Engineer: The target is a HYD1 signature containing ADP-ribosyltransferase family protein from Gammaproteobacteria.

Target sequence: MVTVYHYTDQGGYNGISSQKPYKFKASSPIKGHPKGIYVTTKSPEELAKTPNGFKKLGLTSTKSTHFFEFQIDDSLLKPIRGDRGEFIRYIEGDLDLDRNNVSRHGKTPKCGGK

Starting minibinder sequence: SLPSESEYEYMIGNVVDRRYPLQAKKAAGTITPAEQRELERLYRAFDRLDRELARAIRRRLAQ

Here is the predicted structure of the unmutated complex.
């Protein structure tokens, strides 16, 4: 089990957080990348304190306004090509999480990087 | 004339794909000066595209 963070925009956050269970829909955030639920081990607090933290992970200002923190079996985490994959993983397919499996969620704290 | 939101997202993806190998080299200490200059250009391109996408989203939501 490993703690991961899914960052999303306002629309994605509203869609996921309004459901029981939470329903994450697989997507390709970058053309040519596999469909999945994209996650990182980097917490919103860590990224907010790191110069260019969100930018270094390829997270745009509008697509990282909200987050979900949850635990997942690390065997489910797939790497993206090694050149991107140091801290980014994806889960294949859609993901349904009971509310007890999401430890927290909300607005991403303001950060120094846009 | 202005790119759509999808076109901005595509351009950002291309910048990230080009930038990540250079970020790995920088972390490993194997980056060359030419690669470091390219990495810096790609960070600036990301910042510009991020702002442009945010503006495009605001224009859409204002309609």
């Amino acid at each position: 089990m490993v703690t991961v963070y899914h960052y999303t925009d306002q629309g994605g956050y509203n869609g996921i957080s309004s459901q029981k269970p939470y329903k994450f829909k697989a997507s390709s955030p970058i053309k040519g990348h596999p469909k999945g639920i994209y996650v990182t081990t980097k917490s919103p607090e860590e990224l907010a304190k790191t110069p260019n933290g969100f930018k270094k992970l390829g997270l745009t200002s509008t697509k990282s306004t909200h987050f979900f923190e949850f635990q997942i079996d690390d065997s489910l985490l797939k790497p993206i090509r090694g050149d991107r994959g140091e801290f980014i993983r994806y889960i294949e397919g859609d993901l349904d999480l009971d509310r007890n499996n999401v430890s927290r969620h909300g607005k991403t704290p303001k950060c120094g990087g846009k | 004339s202005l790119p759509s939101e999808s076109e901005y997202e595509y351009m950002i993806g291309n910048v990230v794909d080009r930038r990540y190998p250079l970020q790995a080299k920088k972390a490993a200490g194997t980056i060359t000066p030419a690669e470091q200059r390219e990495l810096e250009r790609l960070y600036r391109a990301f910042d510009r595209l991020d702002r442009e996408l945010a503006r495009a989203i605001r224009r859409r939501l204002a309609q």

Analyst: Every structure here, and every gain, loss or unchanged result, is computed rather than measured.

Engineer: What does p.Tyr20Ser/p.Asp50Thr do to the binder?

Analyst: It underperforms the starting design in silico by a wide margin. Tyr20, on the binder's first helix, hydrogen bonds to the backbone of target Leu57 and rests against target Arg84. Asp50, on the second helix, lies against target Thr60 and Ser61 and hydrogen bonds to that serine's backbone and side chain. The candidate has no reliable placement on the target, and either swap could be responsible.

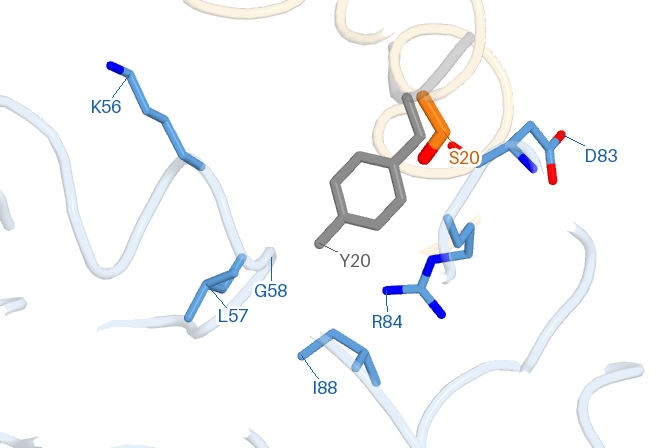
The p.Tyr20Ser swap is overlaid on the earlier pose near target Leu57 and Arg84, with the old side chain gray, the new one orange and target residues blue. Dashes in these pictures mark polar contacts in a single prediction; a bond that most other predictions lack is treated as absent in the text.

Engineer: How about p.Tyr10His/p.Ala54Ser?

Analyst: That underperforms in silico, so the starting design remains the current lead. Binder Tyr10 leans on target Lys31, while binder Ala54 only grazes target Ser61 and Thr62. A smaller, more polar ring may cover the lysine less well, but the new contacts are uncertain and the two effects cannot be separated.

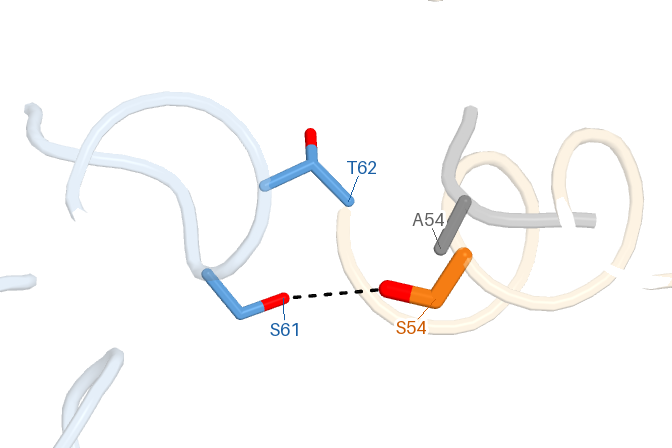
The p.Ala54Ser swap is shown beside target Ser61 and Thr62.

Engineer: And p.Asp17Asn, on the first helix?

Analyst: This candidate outperforms the start in silico and becomes the current lead. Asp17 hydrogen bonds to target His33 and forms a salt bridge with target Arg81. Asn17 gives up the salt bridge, keeps the histidine bond and adds a hydrogen bond to the backbone of target Lys31. An amide can donate a hydrogen bond where a carboxylate cannot, which probably suits this loop.

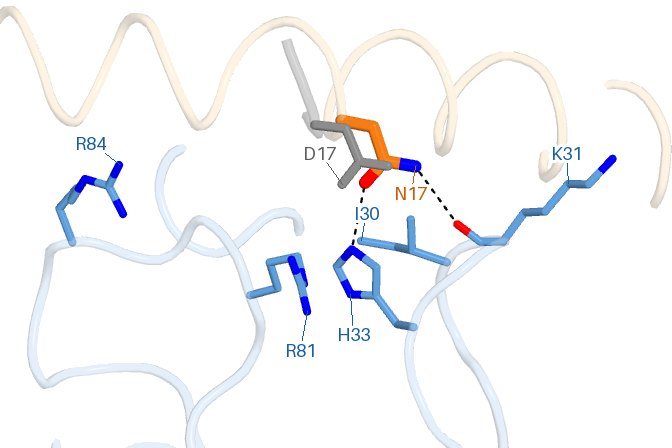
The p.Asp17Asn swap is shown with target Lys31, His33 and Arg81.

Engineer: With Asn17 carried forward, what does p.Phe46Tyr do?

Analyst: It underperforms badly in silico. Phe46, on the second helix, nestles against target Lys55, Gly58 and Thr60. The tyrosine version has no dependable docked arrangement, but I infer that its hydroxyl finds too little room or no polar partner there.

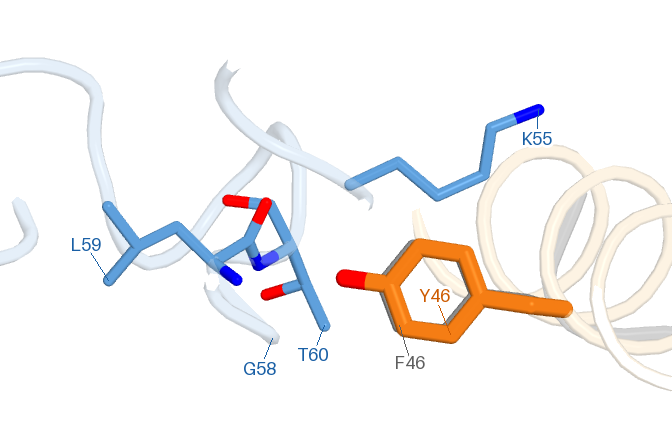
The p.Phe46Tyr swap appears among target Lys55, Gly58 and Thr60.

Engineer: What comes of p.Asp50Gln/p.Ala54Gln?

Analyst: In silico, it greatly underperforms the current lead. Both positions face the target around Ser61, where binder Asp50 makes its hydrogen bonds and Ala54 hardly reaches. Longer glutamines might disturb that bonding or crowd the surface, though the model cannot position the candidate well enough to tell.

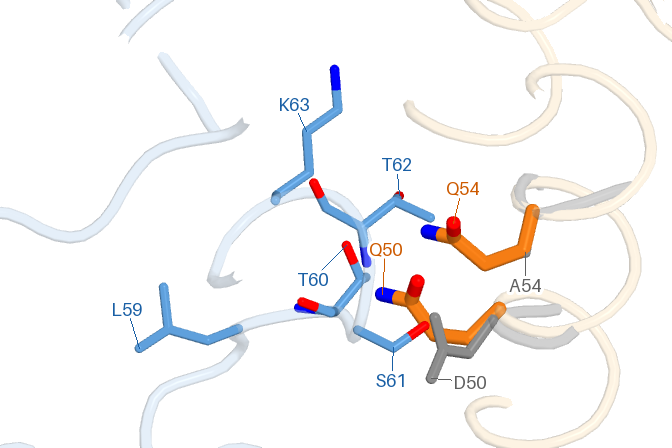
The p.Asp50Gln/p.Ala54Gln swaps are overlaid on the earlier pose near target Thr60, Ser61 and Thr62.

Engineer: How does p.Ala45Met fare?

Analyst: It roughly matches the current lead in silico and is not kept. Neither alanine nor methionine at this second-helix position makes lasting contact with the target, which likely explains the indifference.

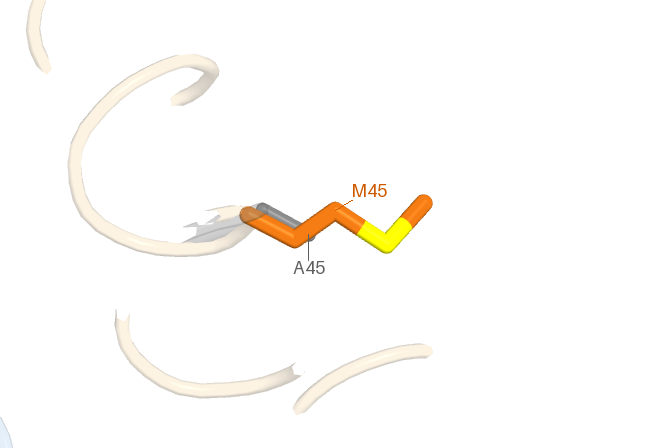
The p.Ala45Met swap is shown with no target residue close enough to draw.

Engineer: What about p.Phe46Trp/p.Asp50Lys?

Analyst: The pair underperforms heavily in silico, with no trustworthy model of the complex. Tryptophan puts a larger ring where binder Phe46 meets target Gly58 and its neighbours. Lysine replaces the short hydrogen-bond acceptor at target Ser61 with a long, positive chain. Either could spoil the fit.

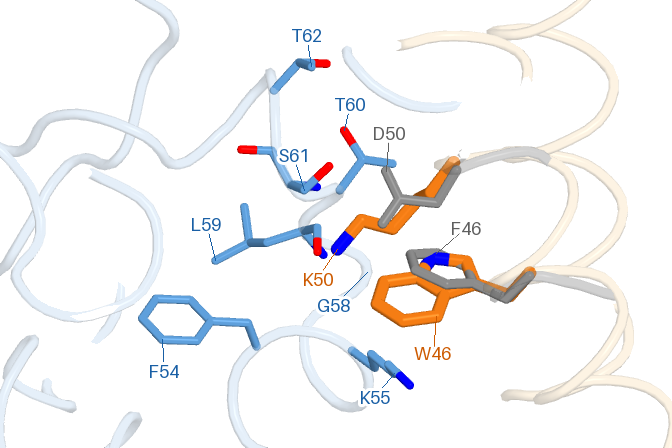
The p.Phe46Trp/p.Asp50Lys swaps are overlaid on the earlier pose beside target Lys55, Gly58, Thr60 and Ser61.

Engineer: And p.Arg19Glu/p.Asp50Gln?

Analyst: It underperforms in silico, again by a lot. Arg19, on the first helix, hydrogen bonds to the backbone of target Lys55, and glutamate cannot act as that donor. Glutamine also changes the reach and charge of the residue facing target Ser61. Both are plausible costs, but the new contacts are unresolved.

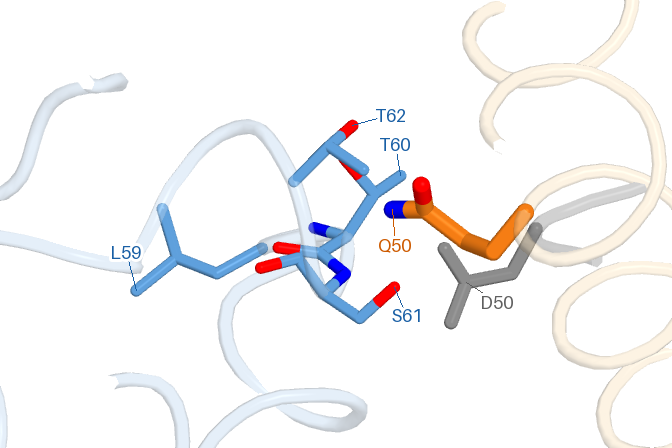
The p.Asp50Gln swap is overlaid on the earlier pose near target Thr60 and Ser61.

Engineer: What happens with p.Gln23Glu?

Analyst: The result is about level in silico, so Gln23 stays. This first-helix glutamine hydrogen bonds to the backbone of target Lys56, whereas glutamate holds no consistent contact. Binder Tyr20 also loses its bond to target Leu57, and binder Tyr43 its contact with target Lys55. The contacts do not explain why these losses cost so little.

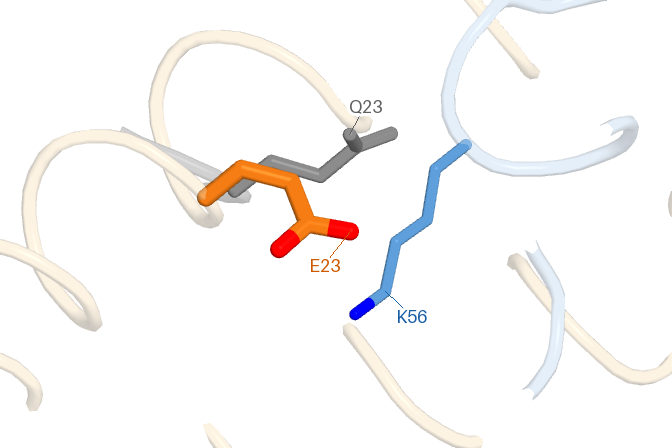
The p.Gln23Glu swap is shown next to target Lys56.

Engineer: How does p.Tyr20Phe/p.Tyr43Phe compare?

Analyst: It outperforms the current lead in silico, and both swaps join Asn17. Before the change, binder Tyr20 touches target His33 and hydrogen bonds to the Leu57 backbone. Phe20 loses that bond but settles against target His33, Leu57, Gly58, Ile80 and Ile88. On the second helix, Phe43 meets target Lys55 and Lys56 just as the tyrosine does. The broader nonpolar contact at position 20 is a possible explanation, but neither swap is tested alone.

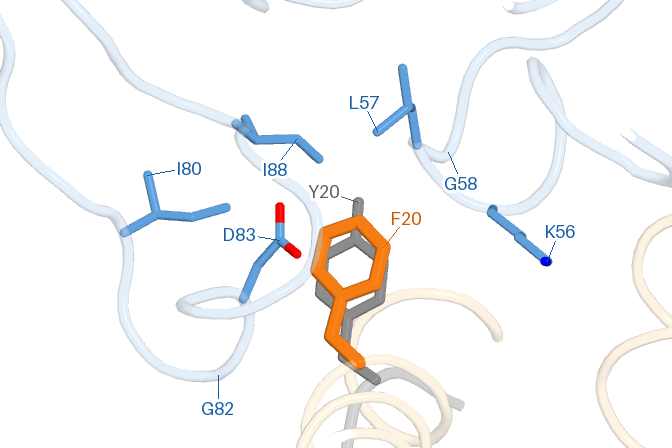
The p.Tyr20Phe swap is shown with target Leu57, Gly58, Ile80 and Ile88.

Engineer: What does p.Asp50Thr do by itself?

Analyst: On its own it severely underperforms in silico, and the binder can no longer be placed with confidence. Threonine is neutral and branches close to the backbone, so it probably cannot reproduce the aspartate's hydrogen bonds to target Ser61. This swap might also have been enough to sink the first candidate, which leaves the effect of serine at binder position 20 unknown.

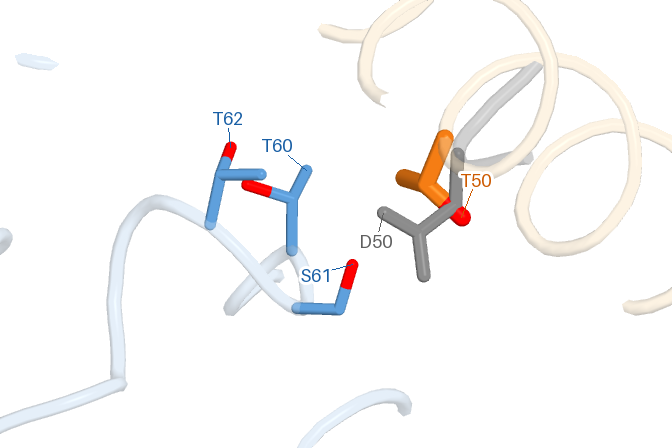
The p.Asp50Thr swap is overlaid on the earlier pose by target Thr60, Ser61 and Thr62.

Engineer: What about p.Val16Tyr/p.Asp47Trp?

Analyst: This candidate underperforms sharply in silico. Binder Val16 fits against target Ile30 and Gly58, and binder Asp47 lies along target Lys55, forming a salt bridge with it. Large rings could crowd either site, and tryptophan cannot pair charges with the lysine. Without a credible bound structure, those remain inferences.

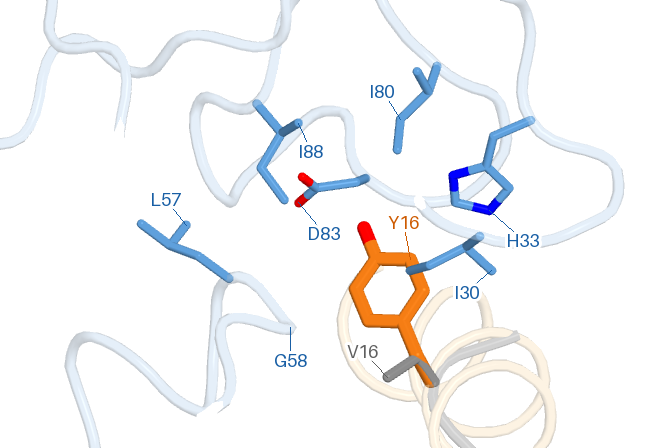
The p.Val16Tyr swap is overlaid on the earlier pose near target Ile30, His33 and Gly58.

Engineer: And p.Gln23Trp/p.Asp50Tyr?

Analyst: In silico it underperforms by a large margin, and its docking is uncertain. Bulky aromatics replace the side chains that hydrogen bond to target Lys56 and Ser61. Losing binder Asp50 could account for the drop, so this says little about tryptophan at position 23.

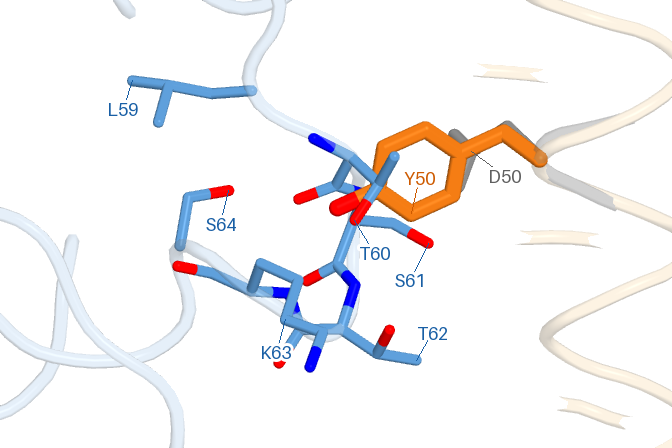
The p.Asp50Tyr swap is overlaid on the earlier pose alongside target Thr60, Ser61 and Thr62.

Engineer: How does p.Phe43Ile/p.Asp50Ala turn out?

Analyst: It strongly underperforms the current lead in silico, with no settled binding mode. Isoleucine removes the flat ring resting on target Lys55 and Lys56, and alanine has no side-chain group to bond with target Ser61. Alanine is unlikely to crowd anything, so missing bonds seem the likelier problem at position 50, though the isoleucine may contribute.

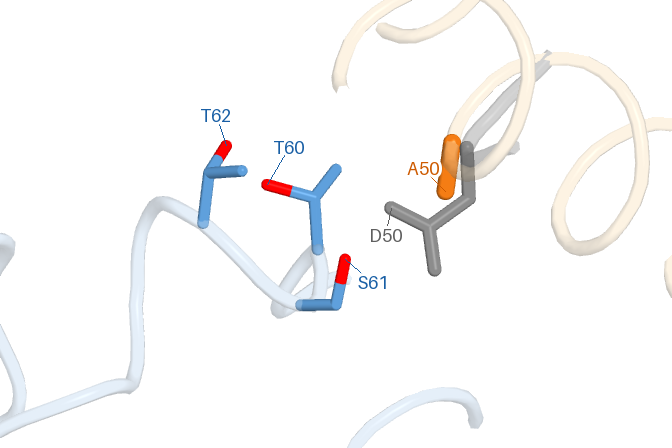
The p.Asp50Ala swap is overlaid on the earlier pose facing target Thr60, Ser61 and Thr62.

Engineer: What is the effect of p.Phe46Ala?

Analyst: The candidate underperforms steeply in silico and yields no convincing complex. A methyl group presumably cannot fill the space the ring occupies against target Lys55, Gly58 and Thr60. Together with the tyrosine result, this suggests a site sensitive to both size and polarity.

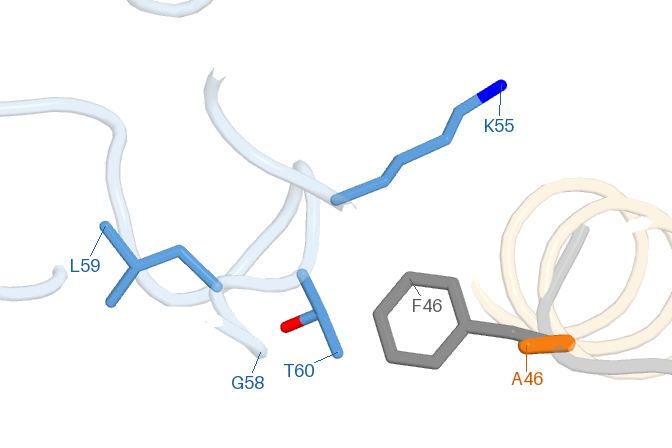
The p.Phe46Ala swap is shown against target Lys55, Gly58 and Thr60.

Engineer: And p.Arg19Met?

Analyst: It outperforms the current lead in silico and is kept. The arginine's hydrogen bond to the backbone of target Lys55 gives way to methionine lying against that residue, and binder Gln23 gains close contact with target Lys56. A flexible, nonpolar side chain may suit the lysine's hydrocarbon stem, and removing a positive charge near these lysines may also help.

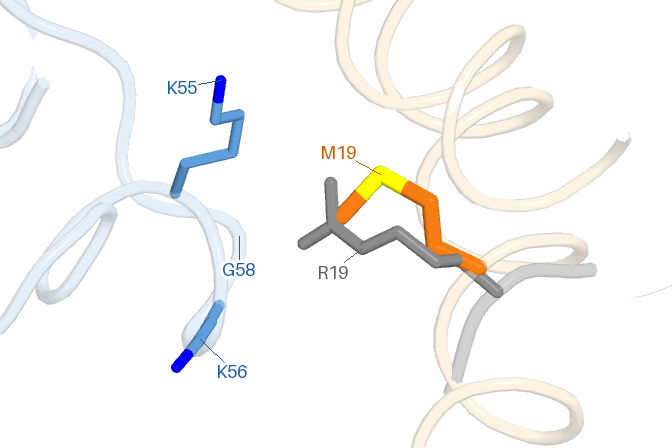
The p.Arg19Met swap is shown with target Lys55, Lys56 and Gly58.

Engineer: Which design is best overall?

Analyst: The one carrying p.Asp17Asn/p.Arg19Met/p.Tyr20Phe/p.Tyr43Phe. It far outperforms the start in silico, and its interface is predicted with confidence.

Its sequence is: SLPSESEYEYMIGNVVNRMFPLQAKKAAGTITPAEQRELERLFRAFDRLDRELARAIRRRLAQ

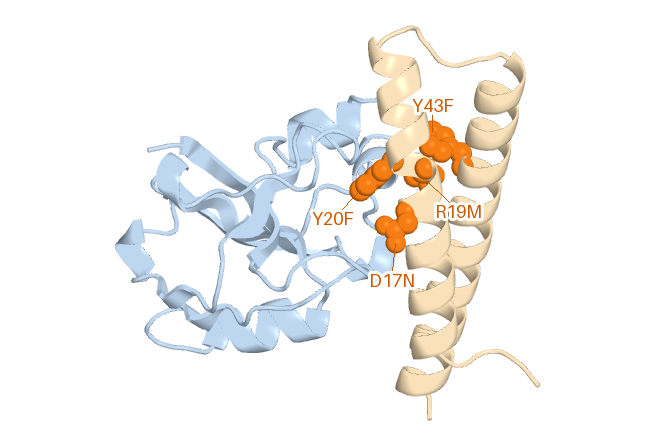
The whole final complex is shown with the target pale blue, the binder pale orange and the side chains that differ from the start as orange spheres.

Engineer: So what does this target want from a binder?

Analyst: The predictions favor nonpolar side chains over the target stretch from Lys55 to Thr60, with well-matched hydrogen bonds on either side. On the binder's second helix, the clearest preferences are Phe46 against that stretch and Asp50 at target Ser61. On the first helix, they are Asn17 for target His33 and the Lys31 backbone, and Met19 against target Lys55. Binder Phe20 and Phe43 are favored as a pair.

Binder Tyr10, Val16 and Asp47 also hold modelled contacts and seem worth keeping, though they change only in paired swaps. Binder Glu9, Ile12 and Ile57 meet target Lys63, Thr60 and Thr62 respectively, but are untested. Positions 23 and 45 each tolerate the lone swap tried there.

The predictions argue against shrinking Phe46 or adding a hydroxyl to it, against placing large aromatics at positions 16 and 47 together, and against replacing Asp50, since every candidate lacking it falls far behind in silico.